Fitting an antibody to the loops and tail of a cupin protein

The surface this antibody covers is mostly loops, with charged and hydrophobic side chains mixed together, and it takes in the target's C-terminal tail. The target is a cupin domain-containing protein from the Terrabacteria group, and the binder is an antibody Fv. The structures and binding effects described here may be plausible, but all are computed rather than measured.

Target sequence: MSTYPSFQRINLKDLYQRITDDYQNFIVNEVDESCMHLAVMTGTYPWHRHPDADELFLVLEGELIIEFKEHEAVTLHPYEIFTIPAGIIHRTRTTQRSVNLCFEHTQATTEFV

Starting design: VH: QVQLQESGPGLVKPSGTLSLTCAVSGGSSLSVGLSTWVRQPPGRGLEWIGEIDVLGTTVYNPSLKSRVTISVDQSKSQFSLKLTSVTAADTAVYYCLRKYKRKQAWGQGTLVTVSS VL: DIQLTQSPSSLSASVGDRVTITCRASQSINNGLNWYQQKPGKAPKFLIFSANRLQSGVPSRFSGGGSGTDFTLTISSLQPEDFATYYCQQHYILPFTFGQGTKVEIK

A model of the two together, with the target as the first chain:
């Protein structure tokens, strides 16, 4: 797990601008019982849910499409956010490189469909 | 303190439909979390039947998928299980449960017997 | 479907004994394993999630371990109230499945 010290300014662009992999996801910082992930992705992450944690997405670059089984998809553009309540089956998809943040409980579990 | 209570007929004829309702009380909202059914045949282990989320999305055990329906009535704070075309193999104690965050609340269970 | 096999199927032990129950998954489930305790005539009680995390209110004599395919539940000093059947359950991928159970009897 990559976690930077508290009481330190962190420039997120410095962290992600050199990432060329199709998928990278790591914890930047924790706040109390929650953590912030930084993800760089292209493609589709499988259908899943977190039965025990809400999950908030924030897009920094590109766009992130959040698809659901029984609801219209939500597309996030830079500086847009969306919170997925605990237990909702979803998947995330991009057509181009996407840089996004994900906030969730540090003990969040994943159940694949 | 969330409390769950299963209700429904304890005896169902073969080829009939098993129908159970889980009443939820004690402040738990059906607008969050997961509503789940599990069963346990007498003297046997546990079998997950399926779940429904707040958007109405259901996931079912594939072994039961063609015969099972789980639904929610928000106004009555209840969720329900229907299992069609039952046989003696469906005799079990049926449990309802609620999952929210890292907590689970279980009903006490109700025995449903499938017999002529 | 992921099959979970518990060992042993049953055991007898004395108050104060250390008891270990194993659960083996037919394929990797990472750390996606729960443990439940069930006493006769009662609903299962949720003990452990994510292989090793105790639920609030569960006594510290209970602990969980393992990852991948091999998991354990340990009771460090068996108490009279620990007479029960214990089930593992995977929560990694649907459909969720349970082990067949391990009955713990106190001599």
């Amino acid at each position: 797990m990559s976690t930077y010290p508290s009481f330190q300014r962190i420039n997120l662009k410095d962290l992600y601008q050199r990432i060329t992999d199709d998928y990278q996801n790591f914890i930047v910082n924790e706040v109390d019982e929650s953590c912030m992930h930084l993800a760089v992705m292209t493609g589709t992450y499988p259908w899943h849910r977190h039965p025990d944690a809400d999950e908030l997405f924030l897009v920094l670059e590109g766009e992130l499409i959040i698809e659901f089984k029984e609801h219209e998809a939500v597309t996030l553009h830079p500086y847009e956010i969306f919170t997925i309540p605990a237990g909702i089956i979803h998947r995330t998809r991009t057509t181009q490189r996407s840089v996004n943040l994900c906030f969730e409980h540090t003990q969040a579990t994943t159940e694949f469909v | 303190q969330v409390q769950l209570q299963e209700s429904g007929p304890g005896l169902v004829k073969p080829s009939g439909t098993l129908s159970l309702t889980c009443a939820v009380s004690g402040g738990s909202s059906l607008s969050v979390g997961l509503s789940t059914w599990v069963r346990q045949p007498p003297g046997r282990g546990l079998e997950w039947i399926g779940e429904i989320d707040v958007l109405g999305t259901t996931v079912y055990n594939p072994s039961l998928k063609s015969r099972v329906t789980i639904s929610v009535d928000q106004s009555k704070s209840q969720f329900s299980l229907k299992l069609t075309s039952v046989t003696a193999a469906d005799t079990a104690v049926y449990y309802c449960l609620r999952k929210y965050k890292r907590k689970q609340a279980w009903g006490q269970g109700t025995l449903v017997t499938v017999s002529s | 479907d992921i099959q979970l096999t518990q060992s042993p199927s049953s055991l007898s032990a004395s108050v104060g004994d250390r008891v270990t129950i194993t659960c083996r998954a037919s394929q990797s489930i990472n750390n996606g394993l729960n443990w439940y305790q069930q006493k006769p005539g009662k609903a299962p009680k949720f003990l452990i999630f994510s292989a090793n995390r105790l639920q609030s209110g569960v006594p510290s004599r209970f602990s969980g371990g393992g990852s991948g395919t091999d998991f354990t539940l340990t009771i460090s000093s068996l108490q009279p109230e620990d007479f029960a059947t214990y089930y593992c359950q995977q929560h990694y991928i649907l459909p969720f499945t349970f082990g067949q159970g391990t009955k713990v009897e106190i001599k």

Residues are numbered sequentially along each chain, not by an antibody scheme. Each mutant is built on and compared with the current lead, which at first is the starting design.

What happens with heavy-chain Leu34→Phe + Val59→Trp? The leucine, in CDR-H1, rests against target Arg49 and Gly87, while the valine, in CDR-H2, grazes target Arg49 and Ile89.

Result: Predicted binding is sharply reduced, and the mutant has no reliable modelled pose. Two larger rings may crowd the area around target Arg49.

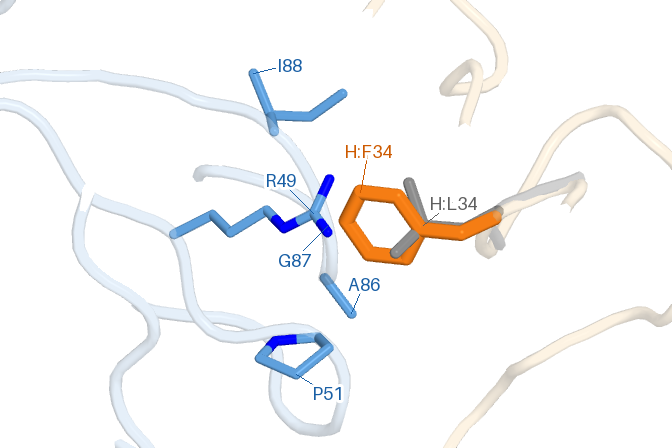
Heavy-chain Leu34→Phe laid onto the starting pose, with the old side chain gray, the new one orange, and target Arg49, Pro51 and Gly87 among the residues in blue. Here and below, any dashes link polar atoms that lie close in one sampled model; the description keeps to bonds found in a majority of the models.

How does heavy-chain Lys101→Arg + light-chain Arg53→Lys fare? The lysine, in CDR-H3, forms a salt bridge with target Asp54, and the arginine, in CDR-L2, lies against target Gln107.

Result: The pair is predicted to weaken binding. No dependable pose emerges, but both replacements preserve charge, so side-chain shape may matter at one or both sites.

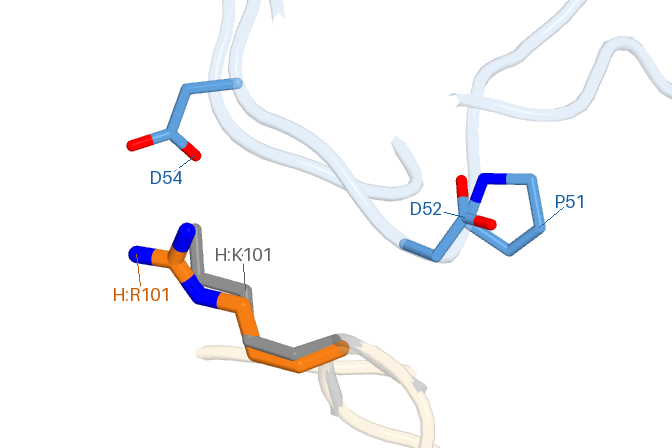
Heavy-chain Lys101→Arg beside target Pro51, Asp52 and Asp54.

What about heavy-chain Thr57→Ser + light-chain Ile93→Phe? The threonine, in CDR-H2, contacts target Lys69 and Glu70, and the isoleucine, in CDR-L3, meets target Phe112.

Result: This mutant is expected to reduce affinity. Its placement is too uncertain to show whether the lost methyl group or the added ring is responsible.

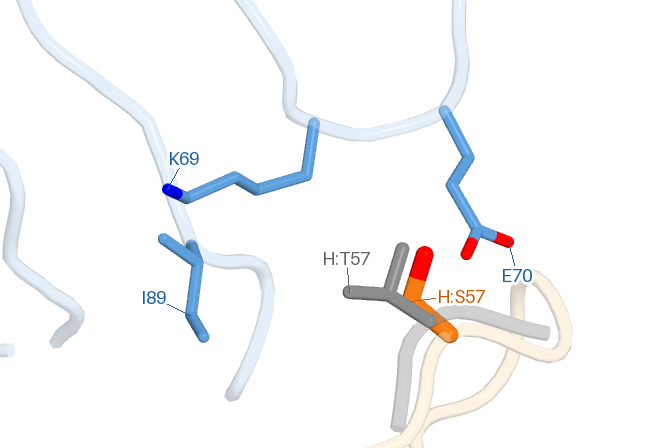
Heavy-chain Thr57→Ser near target Lys69, Glu70 and Ile89.

What comes of heavy-chain Leu55→Phe + light-chain Leu94→Phe? The first leucine, in CDR-H2, sits on target Ile88. The second, in CDR-L3, touches target Val113 and shares a backbone hydrogen bond with target Phe112.

Result: Predicted binding is essentially unchanged, so neither replacement is kept. Both rings retain the old contacts, with the heavy-chain one adding target His71 and the light-chain one target Arg49. More contact does not automatically help.

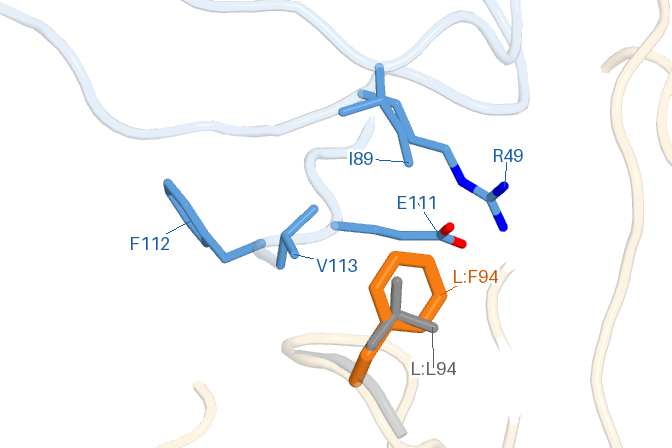
Light-chain Leu94→Phe among target Arg49, Phe112 and Val113.

And heavy-chain Gly56→Ser + light-chain Leu94→Ile? The glycine brushes target Glu70, while the leucine holds the tail at target Phe112 and Val113.

Result: Expected affinity stays about the same, and the current lead stands. Both new residues repeat the old contacts, as makes sense for a hydrogen bond that uses only backbone atoms. Elsewhere, heavy-chain Arg102 lets go of target His105.

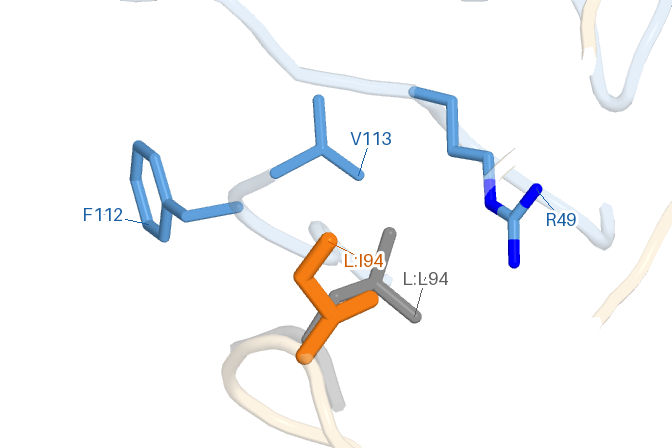
Light-chain Leu94→Ile with target Arg49, Phe112 and Val113.

What does heavy-chain Val32→Arg + light-chain Gly32→Ser do? These positions lie in CDR-H1 and CDR-L1, and neither has a lasting contact with the target.

Result: Predicted binding is improved, and this mutant becomes the current lead. The arginine finds no steady partner, and the serine only skims target Thr109 and Thr110. However, light-chain His91 now touches and hydrogen-bonds to target Glu111, while heavy-chain Arg102 loses its hydrogen bond to target His105. The benefit may be indirect, perhaps a better seating of the tail, and cannot be assigned to either replacement.

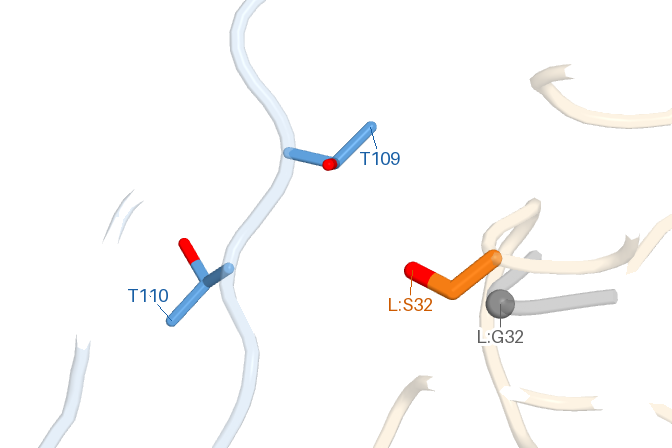
Light-chain Gly32→Ser next to target Thr109 and Thr110.

How about light-chain Ile93→Tyr + Phe96→Gly? Within CDR-L3, the isoleucine leans on target Phe112 and the phenylalanine on target Glu111.

Result: There is little change in predicted binding, and the pair is set aside. Tyrosine keeps the contact with target Phe112. Glycine gives up target Glu111, but light-chain Leu94 picks it up, which may compensate.

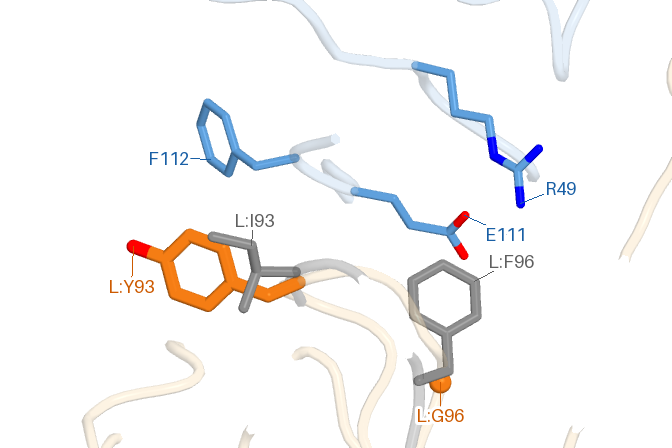
Light-chain Ile93→Tyr + Phe96→Gly with target Arg49, Glu111 and Phe112.

What follows from heavy-chain Leu34→Phe + light-chain Tyr92→Ala? The leucine contacts target Arg49 and Gly87. The tyrosine lies against target Phe112, and their backbones share a hydrogen bond.

Result: These replacements are predicted to diminish binding. The phenylalanine adds target Pro51 to its neighbours, while alanine keeps the backbone bond but loses the packing. Losing an aromatic partner for the tail is a plausible cause, though both mutants with heavy-chain Phe34 have now fared poorly.

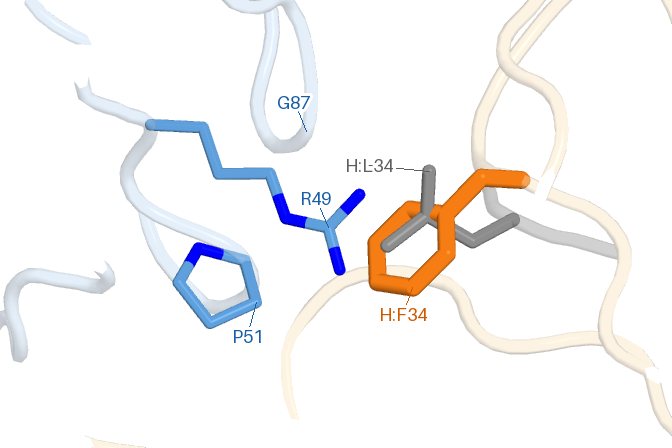
Heavy-chain Leu34→Phe against target Arg49, Pro51 and Gly87.

Where does heavy-chain Arg32→Gly + light-chain Phe96→Leu land? The arginine has no regular target partner, and the phenylalanine rests on target Glu111.

Result: Predicted binding is about unchanged, leaving the current lead in place. Leucine hardly reaches target Glu111, and light-chain His91 loses its hydrogen bond to that residue. This suggests that neither the bond nor heavy-chain Arg32 is essential.

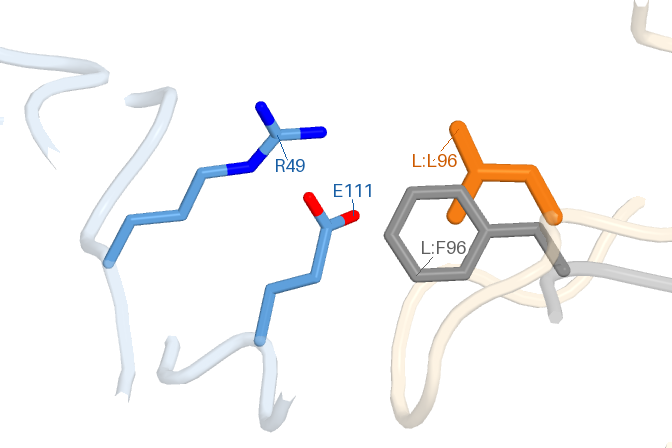
Light-chain Phe96→Leu near target Arg49 and Glu111.

What is the effect of heavy-chain Leu55→Gly + Arg102→Lys? The leucine covers target Ile88, and the arginine, in CDR-H3, hydrogen-bonds to the backbone of target Asp52.

Result: Affinity is expected to fall. Lysine lies against target Asp52, forms a salt bridge with it and hydrogen-bonds to the backbone of target Gln107, but glycine only grazes target His71 and Ile88. The lost hydrophobic contact may outweigh the new polar ones, which must compete with water.

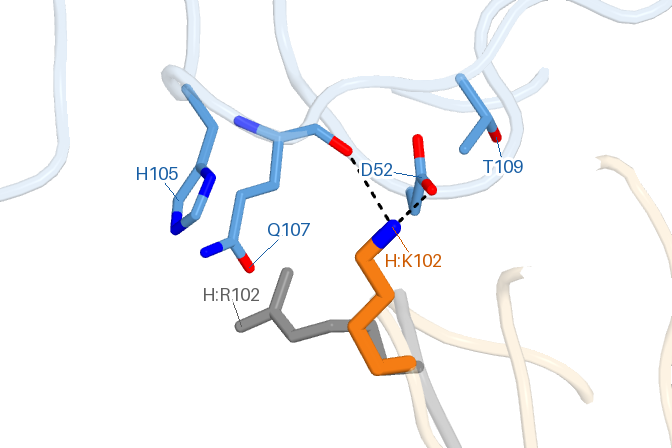
Heavy-chain Arg102→Lys among target Asp52, His105, Gln107 and Thr109.

How does light-chain Tyr92→Asp + Phe96→Gly turn out? The two rings contact target Phe112 and Glu111, respectively.

Result: Predicted binding is reduced. Aspartate preserves the backbone bond to target Phe112, but both ring contacts vanish, as does the hydrogen bond from light-chain His91 to target Glu111. Light-chain Phe49 gains a contact with target Gln107. Since the same glycine is tolerated in another pairing, suspicion falls on trading tyrosine for a negative charge near an acidic tail.

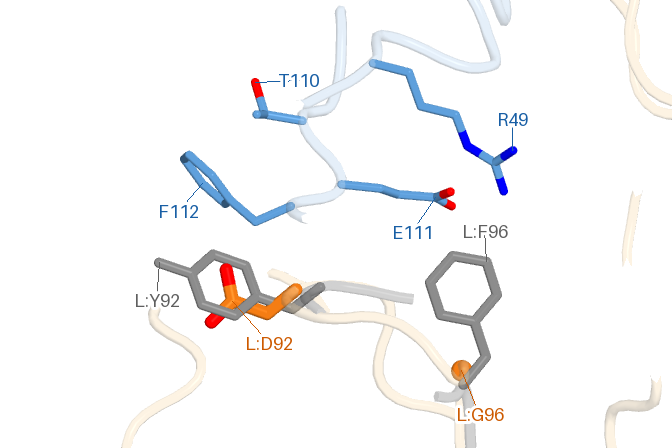
Light-chain Tyr92→Asp + Phe96→Gly beside target Arg49, Thr110, Glu111 and Phe112.

What about heavy-chain Arg102→Phe + light-chain Leu94→Phe? The arginine bonds to the backbone of target Asp52, and the leucine meets target Val113 and the backbone of target Phe112.

Result: The combination is predicted to strengthen binding and becomes the current lead. Heavy-chain Phe102 spreads across target Asp52, His105 and Gln107. Light-chain Phe94 keeps the backbone bond and nestles against target Arg49, Phe112 and Val113, while heavy-chain Thr57 slips off target Glu70. Broad, flat rings may suit both patches. The earlier neutral mutant with light-chain Phe94 hints that the heavy-chain ring matters more, but neither is tested alone.

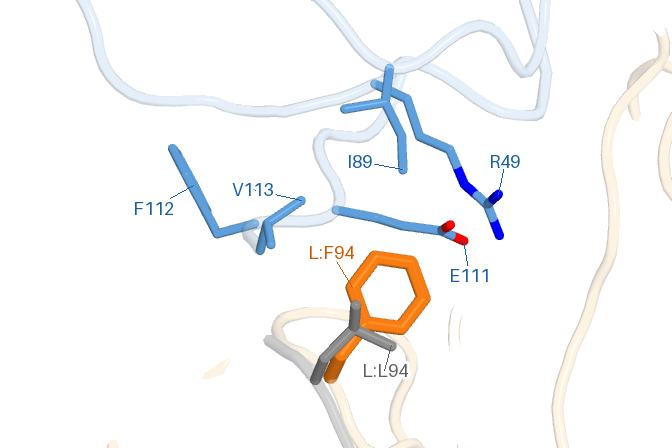
Light-chain Leu94→Phe with target Arg49, Ile89, Glu111, Phe112 and Val113.

What happens with heavy-chain Glu51→Trp + Val54→Tyr, both in CDR-H2? The glutamate forms a salt bridge with target Arg49 but sits near the like-charged target Glu111. The valine brushes target Ile88.

Result: This mutant is predicted to weaken binding greatly. Tryptophan lies against target Arg49 and tyrosine against target Pro85 and Ile88, with further contacts appearing elsewhere. The likeliest cost is leaving the target's arginine without its countercharge, although added bulk may contribute.

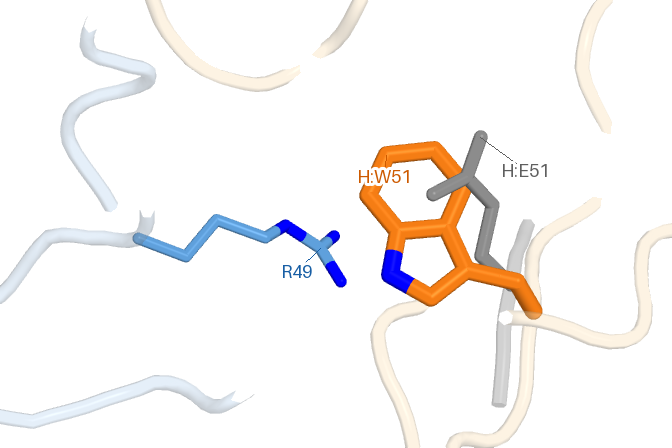
Heavy-chain Glu51→Trp beside target Arg49.

And heavy-chain Leu34→Pro + Asp53→Ser? The leucine spans target Arg49 and Gly87, and the aspartate touches target Ile88.

Result: Expected affinity drops steeply. Proline keeps only target Arg49, and serine just skims target Gly87. Heavy-chain Val54 settles onto target Ile88, but light-chain Phe94 loses its packing with target Phe112. The smaller side chains probably fit this loop less well, and proline may also distort CDR-H1.

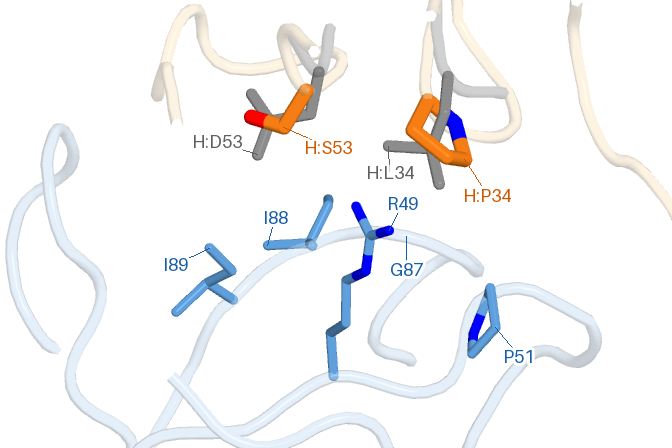
Heavy-chain Leu34→Pro + Asp53→Ser near target Arg49, Gly87 and Ile88.

How does heavy-chain Lys101→Ser + light-chain Ser32→Thr fare? The lysine pairs with target Asp54, and the light-chain serine lightly touches target Thr109 and Thr110.

Result: Predicted binding is roughly unchanged, and the mutant is not adopted. The salt bridge disappears, and threonine takes over target Thr109 from light-chain His91. Heavy-chain Leu34 reaches target Pro51 and heavy-chain Phe102 gains a backbone hydrogen bond to target Asp52, possibly offsetting the loss.

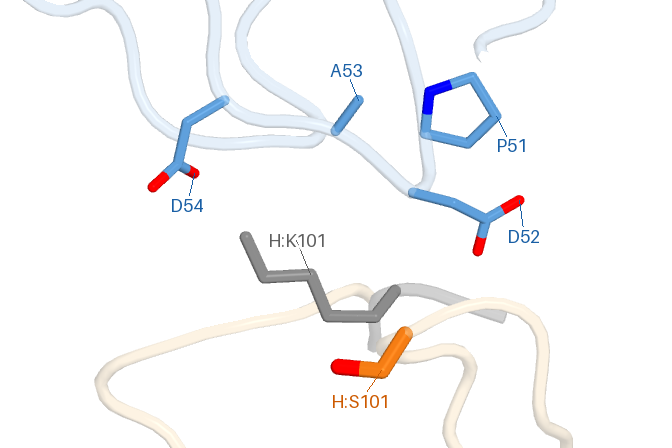
Heavy-chain Lys101→Ser beside target Pro51, Asp52, Ala53 and Asp54.

The best design overall carries heavy-chain Val32→Arg + Arg102→Phe and light-chain Gly32→Ser + Leu94→Phe. Its predicted binding is greatly improved over the start, with moderate confidence in the modelled interface.

Final design: VH: QVQLQESGPGLVKPSGTLSLTCAVSGGSSLSRGLSTWVRQPPGRGLEWIGEIDVLGTTVYNPSLKSRVTISVDQSKSQFSLKLTSVTAADTAVYYCLRKYKFKQAWGQGTLVTVSS VL: DIQLTQSPSSLSASVGDRVTITCRASQSINNSLNWYQQKPGKAPKFLIFSANRLQSGVPSRFSGGGSGTDFTLTISSLQPEDFATYYCQQHYIFPFTFGQGTKVEIK

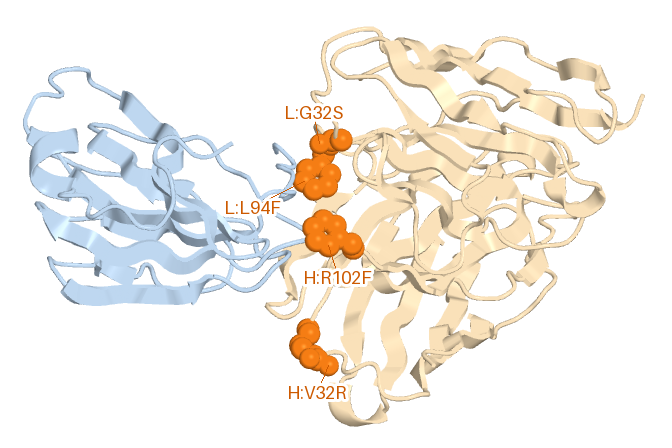
The whole final complex, with the target pale blue, the binder pale orange and the side chains that differ from the start as orange spheres.

So what does this target want? Around target Arg49, Gly87 and Ile88, the predictions favor an acidic partner at heavy-chain 51, medium-sized hydrophobic side chains at heavy-chain 34 and 55, and keeping heavy-chain Asp53. Along the tail, they favor backbone hydrogen bonds to target Phe112 from light-chain 92 and 94, with aromatic rings at both, and a small polar residue at light-chain 32. Another ring, at heavy-chain 102, appears to suit target Asp52, His105 and Gln107.

Light-chain 96 and heavy-chain 32 look more forgiving, and the salt bridge from heavy-chain 101 seems dispensable. Because the replacements come in pairs, these assignments remain inferences. With that caveat, the predictions argue against a ring or proline at heavy-chain 34, against stripping the side chains that cover target Ile88 and Phe112, and against trading the salt bridge to target Arg49 for bulk.